# Fitting a nanobody to the loops of ribosomal protein L14e

A leucine, flanked by another leucine and a glycine, sits in a loop of the archaeal 50S ribosomal protein L14e, our target. The binder is a nanobody, and each round tries one or more changes on the running best. All structures and binding effects described here are computed, and nothing has been measured.

Target sequence: MVVERGRVCTKLLGREAGNICAITERVDKNFAMVVGPNVRKRRCNITHLELHDTKLELPDEASDDDFINELTKMIQ

Starting nanobody: QVQLVESGGGLVQPGGSLRLSCAASGFTFRKLIVNWYRQVPGQGLEWVTSISPKGKTGYADSVKGRFTVSRDNPKSTVSLQMNSLKPEDTGVYYCMAMDTSLLGVKHWGQGTQVTVSS

Numbering is sequential along each chain and follows no antibody scheme. The starting design, which serves as the first running best, cannot be placed reliably on the target.

## The base of CDR2 and the neighboring loops

Round 1 tries S50→Q at the base of CDR2, and it underperforms the starting design in silico. Glutamine replaces a short hydroxyl side chain with a longer amide. Neither version has a trustworthy pose, so contacts cannot explain the result. S50 stays.

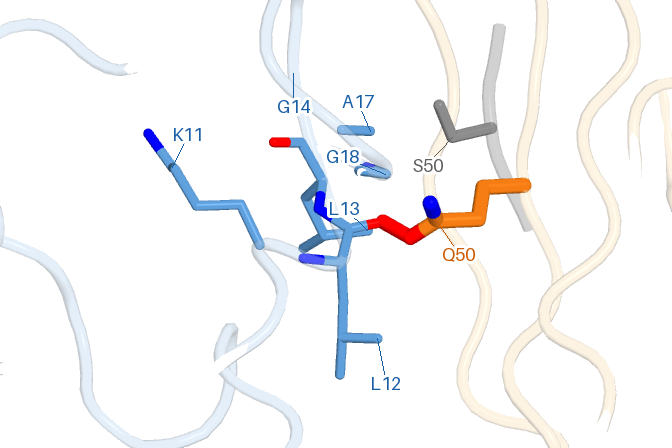
S50→Q, with the old side chain in gray, the new one in orange, and target residues including L12, L13 and G14 in blue. The close-ups each come from a single predicted structure, whose polar contacts are dashed; only those that persist from model to model count as bonds in the text.

Round 2 combines S50→T and T57→E in CDR2 with L103→D in CDR3, a set predicted to be harmful. It adds negative charge and removes a hydrophobic side chain, but the docking remains uncertain and no single change can be blamed. All are dropped.

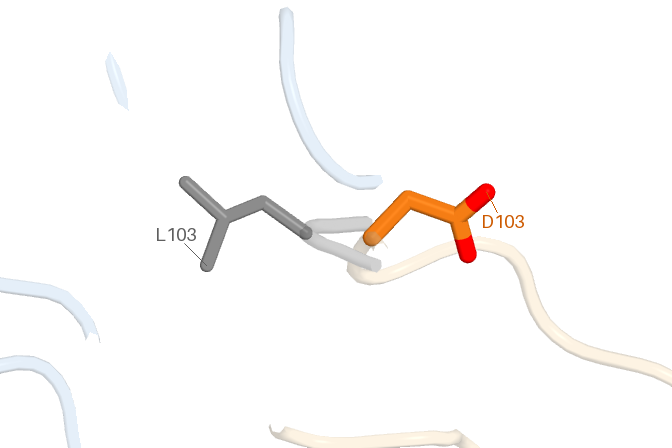
L103→D, with the old binder laid onto the new pose and no target residue near enough to draw.

In round 3, I33→T in CDR1 and K106→N in CDR3 together underperform in silico. Small polar groups replace a hydrophobic side chain and a positive charge. There is still no dependable interface to interpret, and the starting design stands.

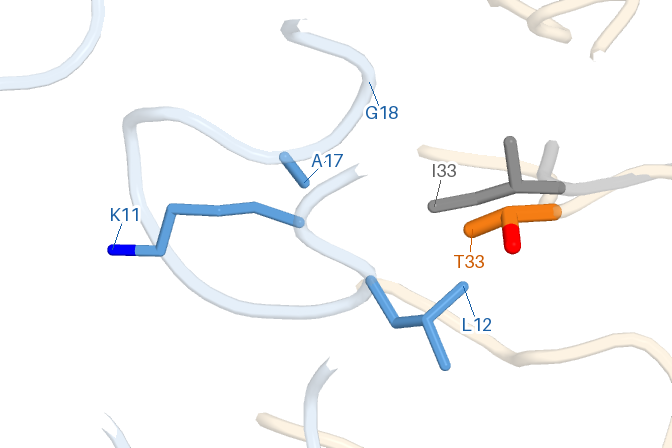
I33→T beside target K11, L12, A17 and G18.

Round 4 tests S50→K, which is predicted to be harmful. Like glutamine, lysine is much longer than serine, so space may be limited here, though that is a guess without a settled pose. The serine remains.

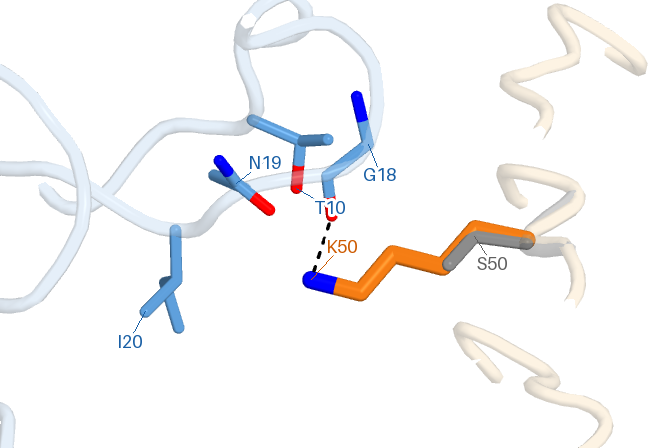
S50→K near target T10, G18, N19 and I20, with the old binder laid onto the new pose.

## Around the target's L12 and L13

Round 5 pairs G58→L in CDR2 with M98→F in CDR3 and outperforms the starting design in silico by a wide margin. A credible pose now emerges, with binder L58 against target L13 and H48, and binder F98 over target L12, A17 and G18.

Leucine supplies nonpolar surface where glycine has no side chain, and a flat phenyl ring can lie close to residues as small as alanine and glycine. The pair plausibly grips the target loop from different sides, although this round cannot divide the credit. Both changes carry forward.

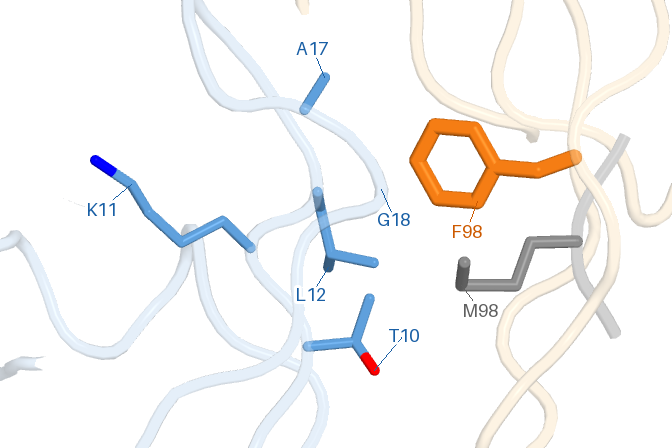
M98→F with target T10, K11, L12, A17 and G18.

Round 6 brings I33→V in CDR1 and S52→T in CDR2, which together are predicted to be helpful. The smaller valine keeps isoleucine's contact with target L12. Threonine, with its extra methyl group, rests against target L13, which serine only grazes.

CDR3 shifts too: binder T100 meets target T10, binder L103 meets target I20 and H52, and binder L102 leaves target H52 and M74. A closer fit around the target's leucines is therefore only one possible explanation. Both changes are kept.

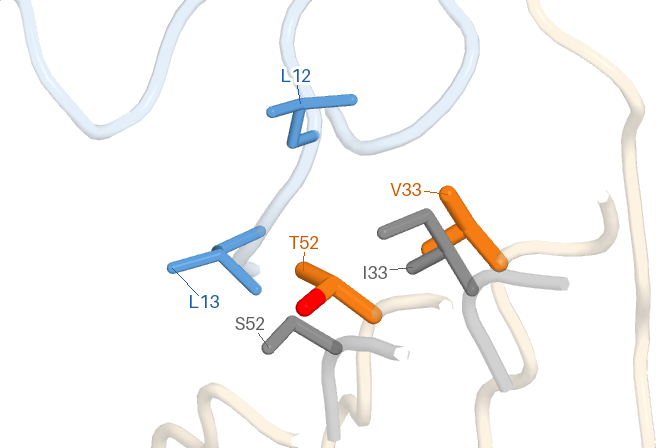
I33→V and S52→T next to target L12 and L13.

With S50→G, round 7 greatly outperforms the running best in silico. Serine lies against target L13 and hydrogen-bonds to the backbone of target G14, whereas glycine hardly reaches L13.

The gains appear among its neighbors. Binder N35 in CDR1 forms a hydrogen bond to the backbone of target L12, the binder's framework residue Y37 moves its bond from the backbone of target R15 to that of G14, and binder T52 picks up target L12. Packing is lost between binder K56 and target L13, and between binder T100 and target T10. My inference is that removing the side chain lets the target loop seat better against the nanobody. G50 joins the running best.

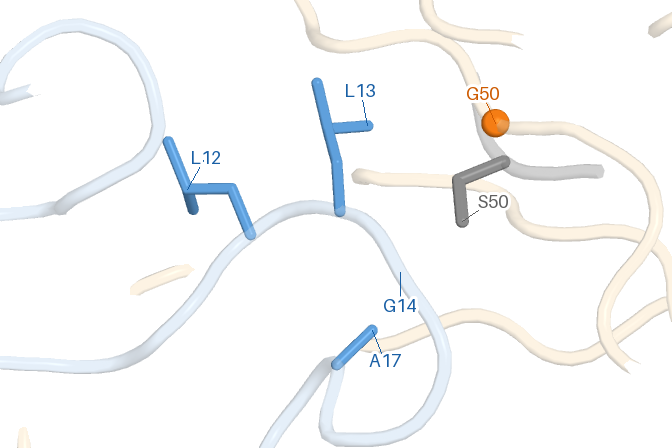
S50→G alongside target L12, L13, G14 and A17.

Round 8 makes the change G50→A, predicted to be very harmful. The added methyl presses on target L13, while binder W47, T52 and L58 lose their packing against target R15, L13 and H48, respectively. It seems to act as a wedge, gaining a local contact at the expense of the surrounding fit. Glycine stays.

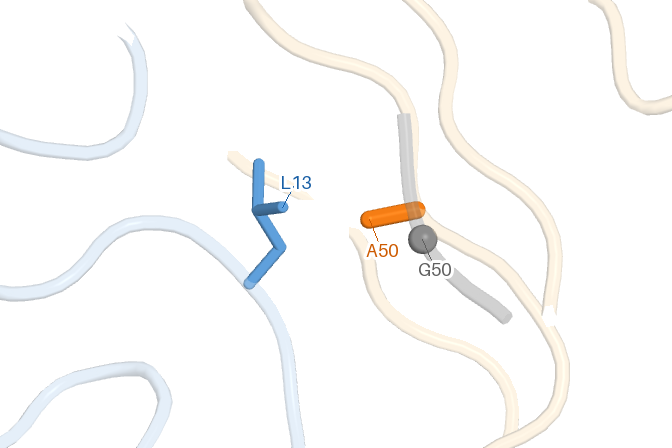
G50→A beside target L13.

Round 9 applies G50→S, L58→E and V105→A, and the result badly underperforms in silico. Serine recovers its contacts with target L13 and G14, but binder N35 and Y37 lose their bonds to the target backbone, and binder T52 leaves target L12. Glutamate at 58 still reaches target L13 but gives up H48. Position 105 in CDR3 has no lasting target contact either way.

New packing of binder K56 on target L13 and binder T100 on target L12 evidently does not compensate. Much of this looks like round 7 undone, and a charge beside the target's leucine may add to the cost. Nothing is kept.

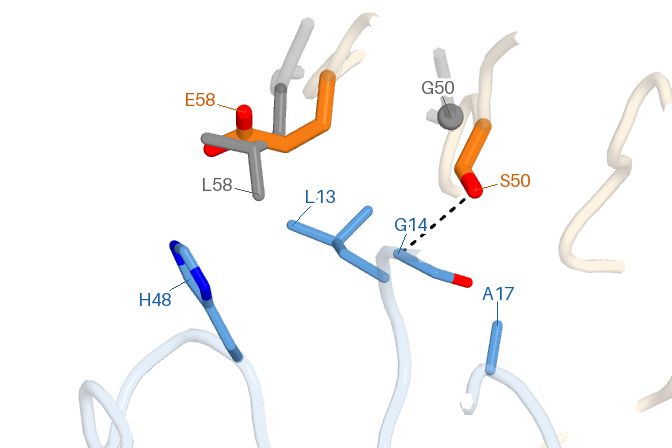
L58→E and G50→S with target L13, G14, A17 and H48.

## The CDR2 rim and the target loop through G18

Round 10 introduces T28→N in CDR1, K56→I in CDR2 and D99→P in CDR3, and the combination is predicted to be helpful. Binder positions 28 and 99 make no consistent target contact before or after. Isoleucine at 56, like lysine, only skims target L13, T47 and H48.

Binder N35 gains packing against target L13, but otherwise the contacts explain little. Proline might stiffen CDR3 in a useful shape, a possibility this round does not isolate. All three changes carry forward.

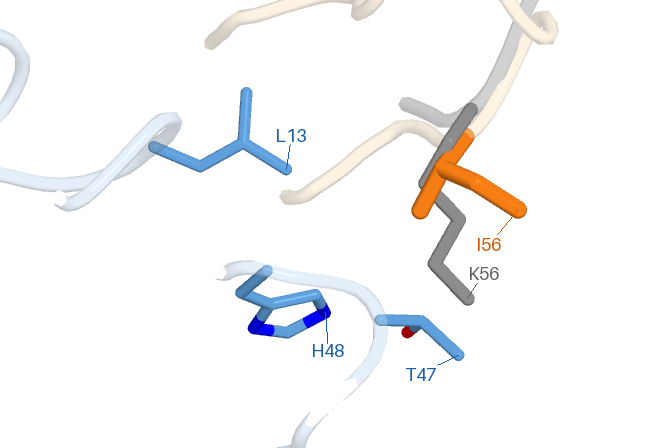
K56→I near target L13, T47 and H48.

In round 11, the CDR3 pair M96→Y and F98→T underperforms in silico. Methionine sits against target A17, whereas tyrosine only brushes A17 and G18. Threonine keeps target G18 but lacks the ring's reach to L12 and A17.

Binder K106 trades its hydrogen bonds with target N19 and the A17 backbone for bonding to the G18 backbone, and binder Y37 gains a bond to the backbone of target R15. Reduced nonpolar cover over the loop is the likely cost, and M96 and F98 remain.

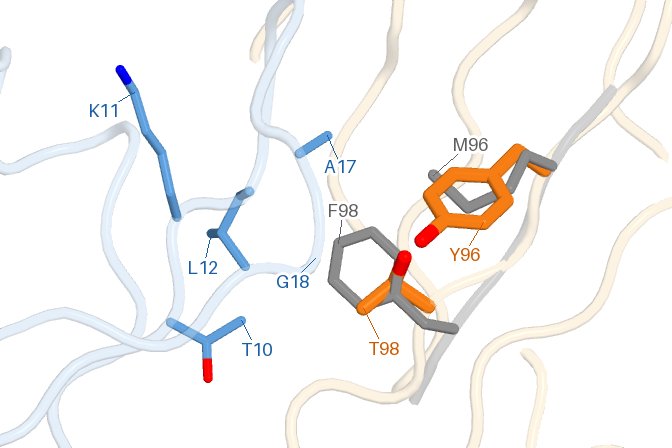
F98→T and M96→Y with target residues including L12, A17 and G18.

Round 12 tries T57→V, F98→Y and S101→L, a set predicted to be strongly harmful. Tyrosine preserves the ring's packing and adds hydrogen bonds to the backbone of target K11, L12 and G18. Binder position 57 still only grazes target L13, while position 101 in CDR3 grazes target T10 as well as H52. Binder I56 and L102 gain packing on target T47 and I20, respectively, and binder N35 loses its packing on target L13.

These contacts do not account for so large a drop. Burying a hydroxyl may cost more in lost hydration than its bonds repay, but either of the other changes could be responsible. The set is discarded.

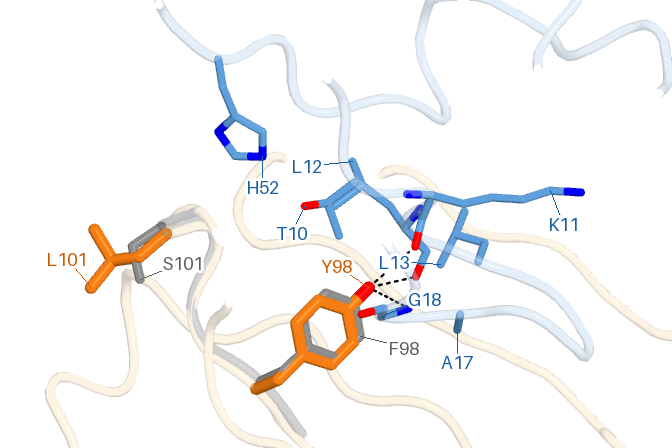
F98→Y and S101→L with target residues including T10, K11, L12, G18 and H52.

Round 13 tests G50→S alone, and it underperforms the running best in silico. Serine again touches target L13 and bonds to the G14 backbone. In exchange, binder N35 loses its bond to target L12 and its packing on L13, and binder Y37 loses its bond to target G14.

This supports the idea that a side chain at 50 disturbs its neighbors, so G50 stays. Size is not the whole story, since alanine costs more in round 8. Serine's own hydrogen bond may offset part of the loss, though the two backgrounds differ.

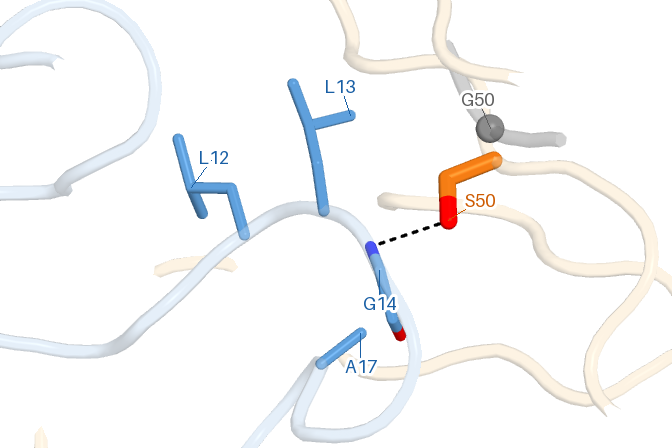
G50→S next to target L12, L13, G14 and A17.

For round 14, the changes are G50→R and F98→R, and the predicted harm is large. The model can no longer place the nanobody with any certainty. Long, charged side chains probably suit neither the tight space by target L13 nor the patch around target L12 and A17, but their effects cannot be separated. Neither is adopted.

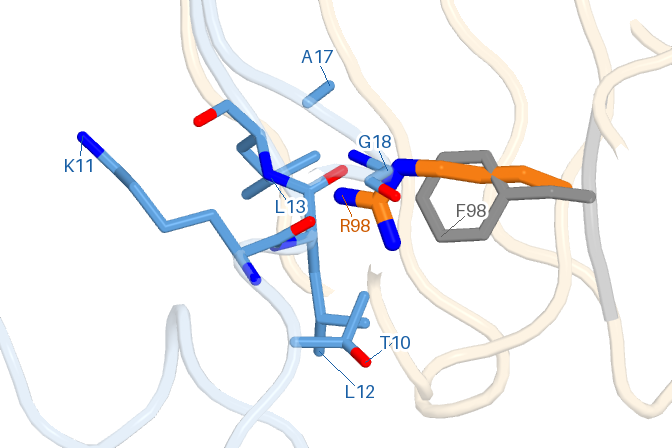
F98→R, with the variant laid onto the earlier design's pose, near target residues including L12, A17 and G18.

Round 15 makes I56→V, which is predicted to be harmless but brings no clear benefit. Valine settles against target T47, where isoleucine has only glancing contact with L13, T47 and H48. This rim position appears to accept either branched side chain, and the running best keeps I56.

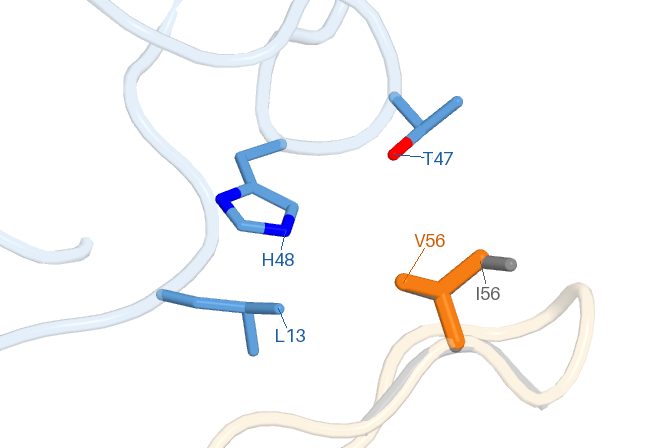
I56→V beside target L13, T47 and H48.

## CDR3 and the surface beneath it

Round 16 combines L58→S with T100→H and L102→G in CDR3, and it underperforms in silico. Serine keeps target L13 but loses H48. Histidine retains threonine's packing on target E50 and adds a hydrogen bond to it. Binder L102, which by now lies on target H52 and M74 again, gives way to a glycine that scarcely reaches target T10 and H52.

Binder N35 also gains a bond to the backbone of target G14. Losing the leucines' packing plausibly outweighs the new polar contacts, and none of the changes is kept.

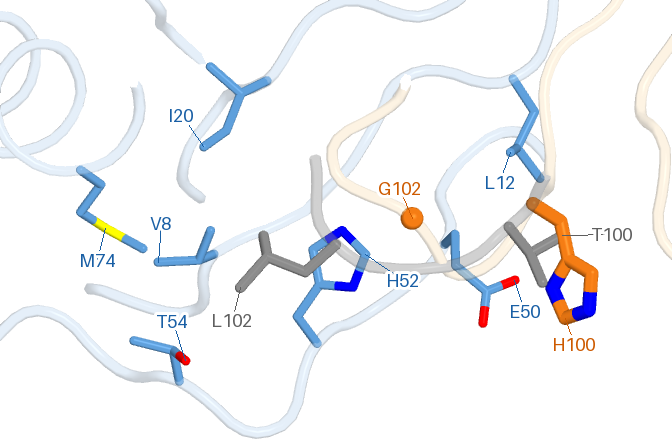
L102→G and T100→H with target residues including E50, H52 and M74.

In round 17, T100→N and L103→F perform about level with the running best in silico. Asparagine keeps the packing on target E50 and hydrogen-bonds to it. Binder L103 now rests on target I75, and phenylalanine extends that contact to M74 in the same helix. The added contacts bring no evident gain, perhaps in part because water competes for the glutamate. T100 and L103 stay.

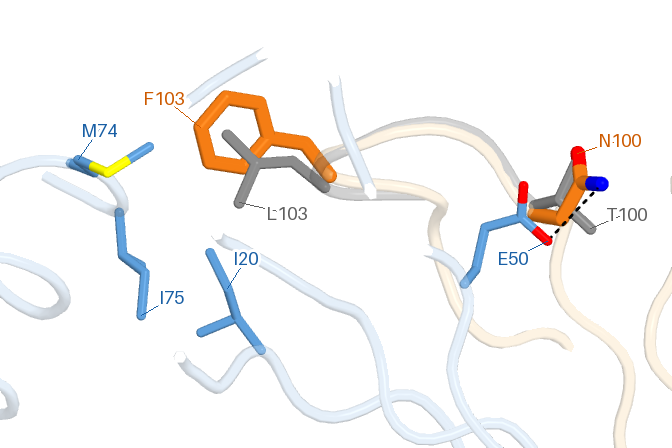
L103→F and T100→N with target I20, E50, M74 and I75.

Round 18 tries F98→L, and the change is predicted to be harmful. Leucine holds on to target L12 and G18 but loses A17. Since this change comes alone, it suggests that hydrophobic character is not enough and that the breadth of the ring matters. F98 is retained.

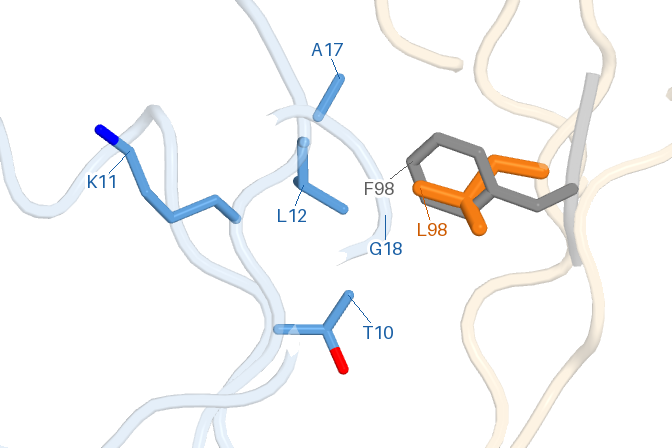
F98→L among target T10, K11, L12, A17 and G18.

## The whole interface

The overall best is the design from round 10, which far outperforms the start in silico and has a confidently modelled interface. It carries T28→N, I33→V, S50→G, S52→T, K56→I, G58→L, M98→F and D99→P.

Final nanobody: QVQLVESGGGLVQPGGSLRLSCAASGFNFRKLVVNWYRQVPGQGLEWVTGITPKGITLYADSVKGRFTVSRDNPKSTVSLQMNSLKPEDTGVYYCMAFPTSLLGVKHWGQGTQVTVSS

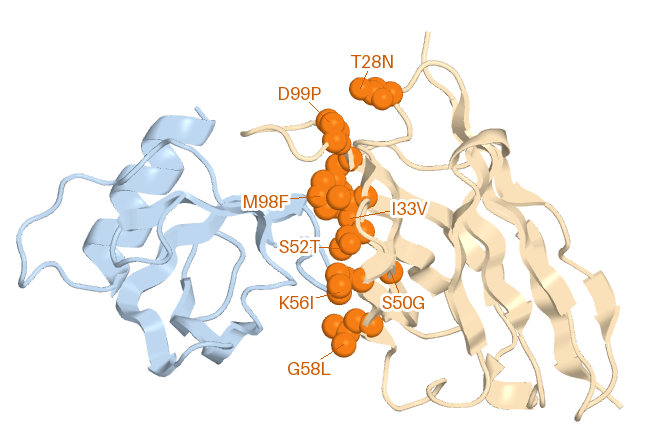
The final complex, with the target in pale blue, the binder in pale orange and side chains that differ from the start as orange spheres.

The predictions favor a binder that surrounds the target's L12 and L13 with nonpolar surface. On the binder, that means compact branched side chains at V33 and T52, a leucine at 58 spanning target L13 and H48, and a phenylalanine at 98 covering target L12, A17 and G18, with binder M96 alongside.

They also favor glycine at binder position 50, which apparently lets binder N35 and Y37 bond to the backbone of target L12 and G14 while binder W47 lies over target G14 and R15. Binder K106 holds the same stretch farther along, through hydrogen bonds to target A17 and N19. Beyond that, binder T100 meets target E50, and the hydrophobic L102 and L103 of CDR3 cover target H52, M74 and I75. Binder positions 56, 100 and 103 show some tolerance for substitution.

The predictions disfavor every side chain tried in place of G50, and leucine in place of F98. Combinations that put polar or charged residues at binder positions 58 or 98 also fare poorly. Extra hydrogen bonds alone are no sign of better predicted binding, so keep the close fit around the target's leucine loop and avoid changes that crowd or uncover it.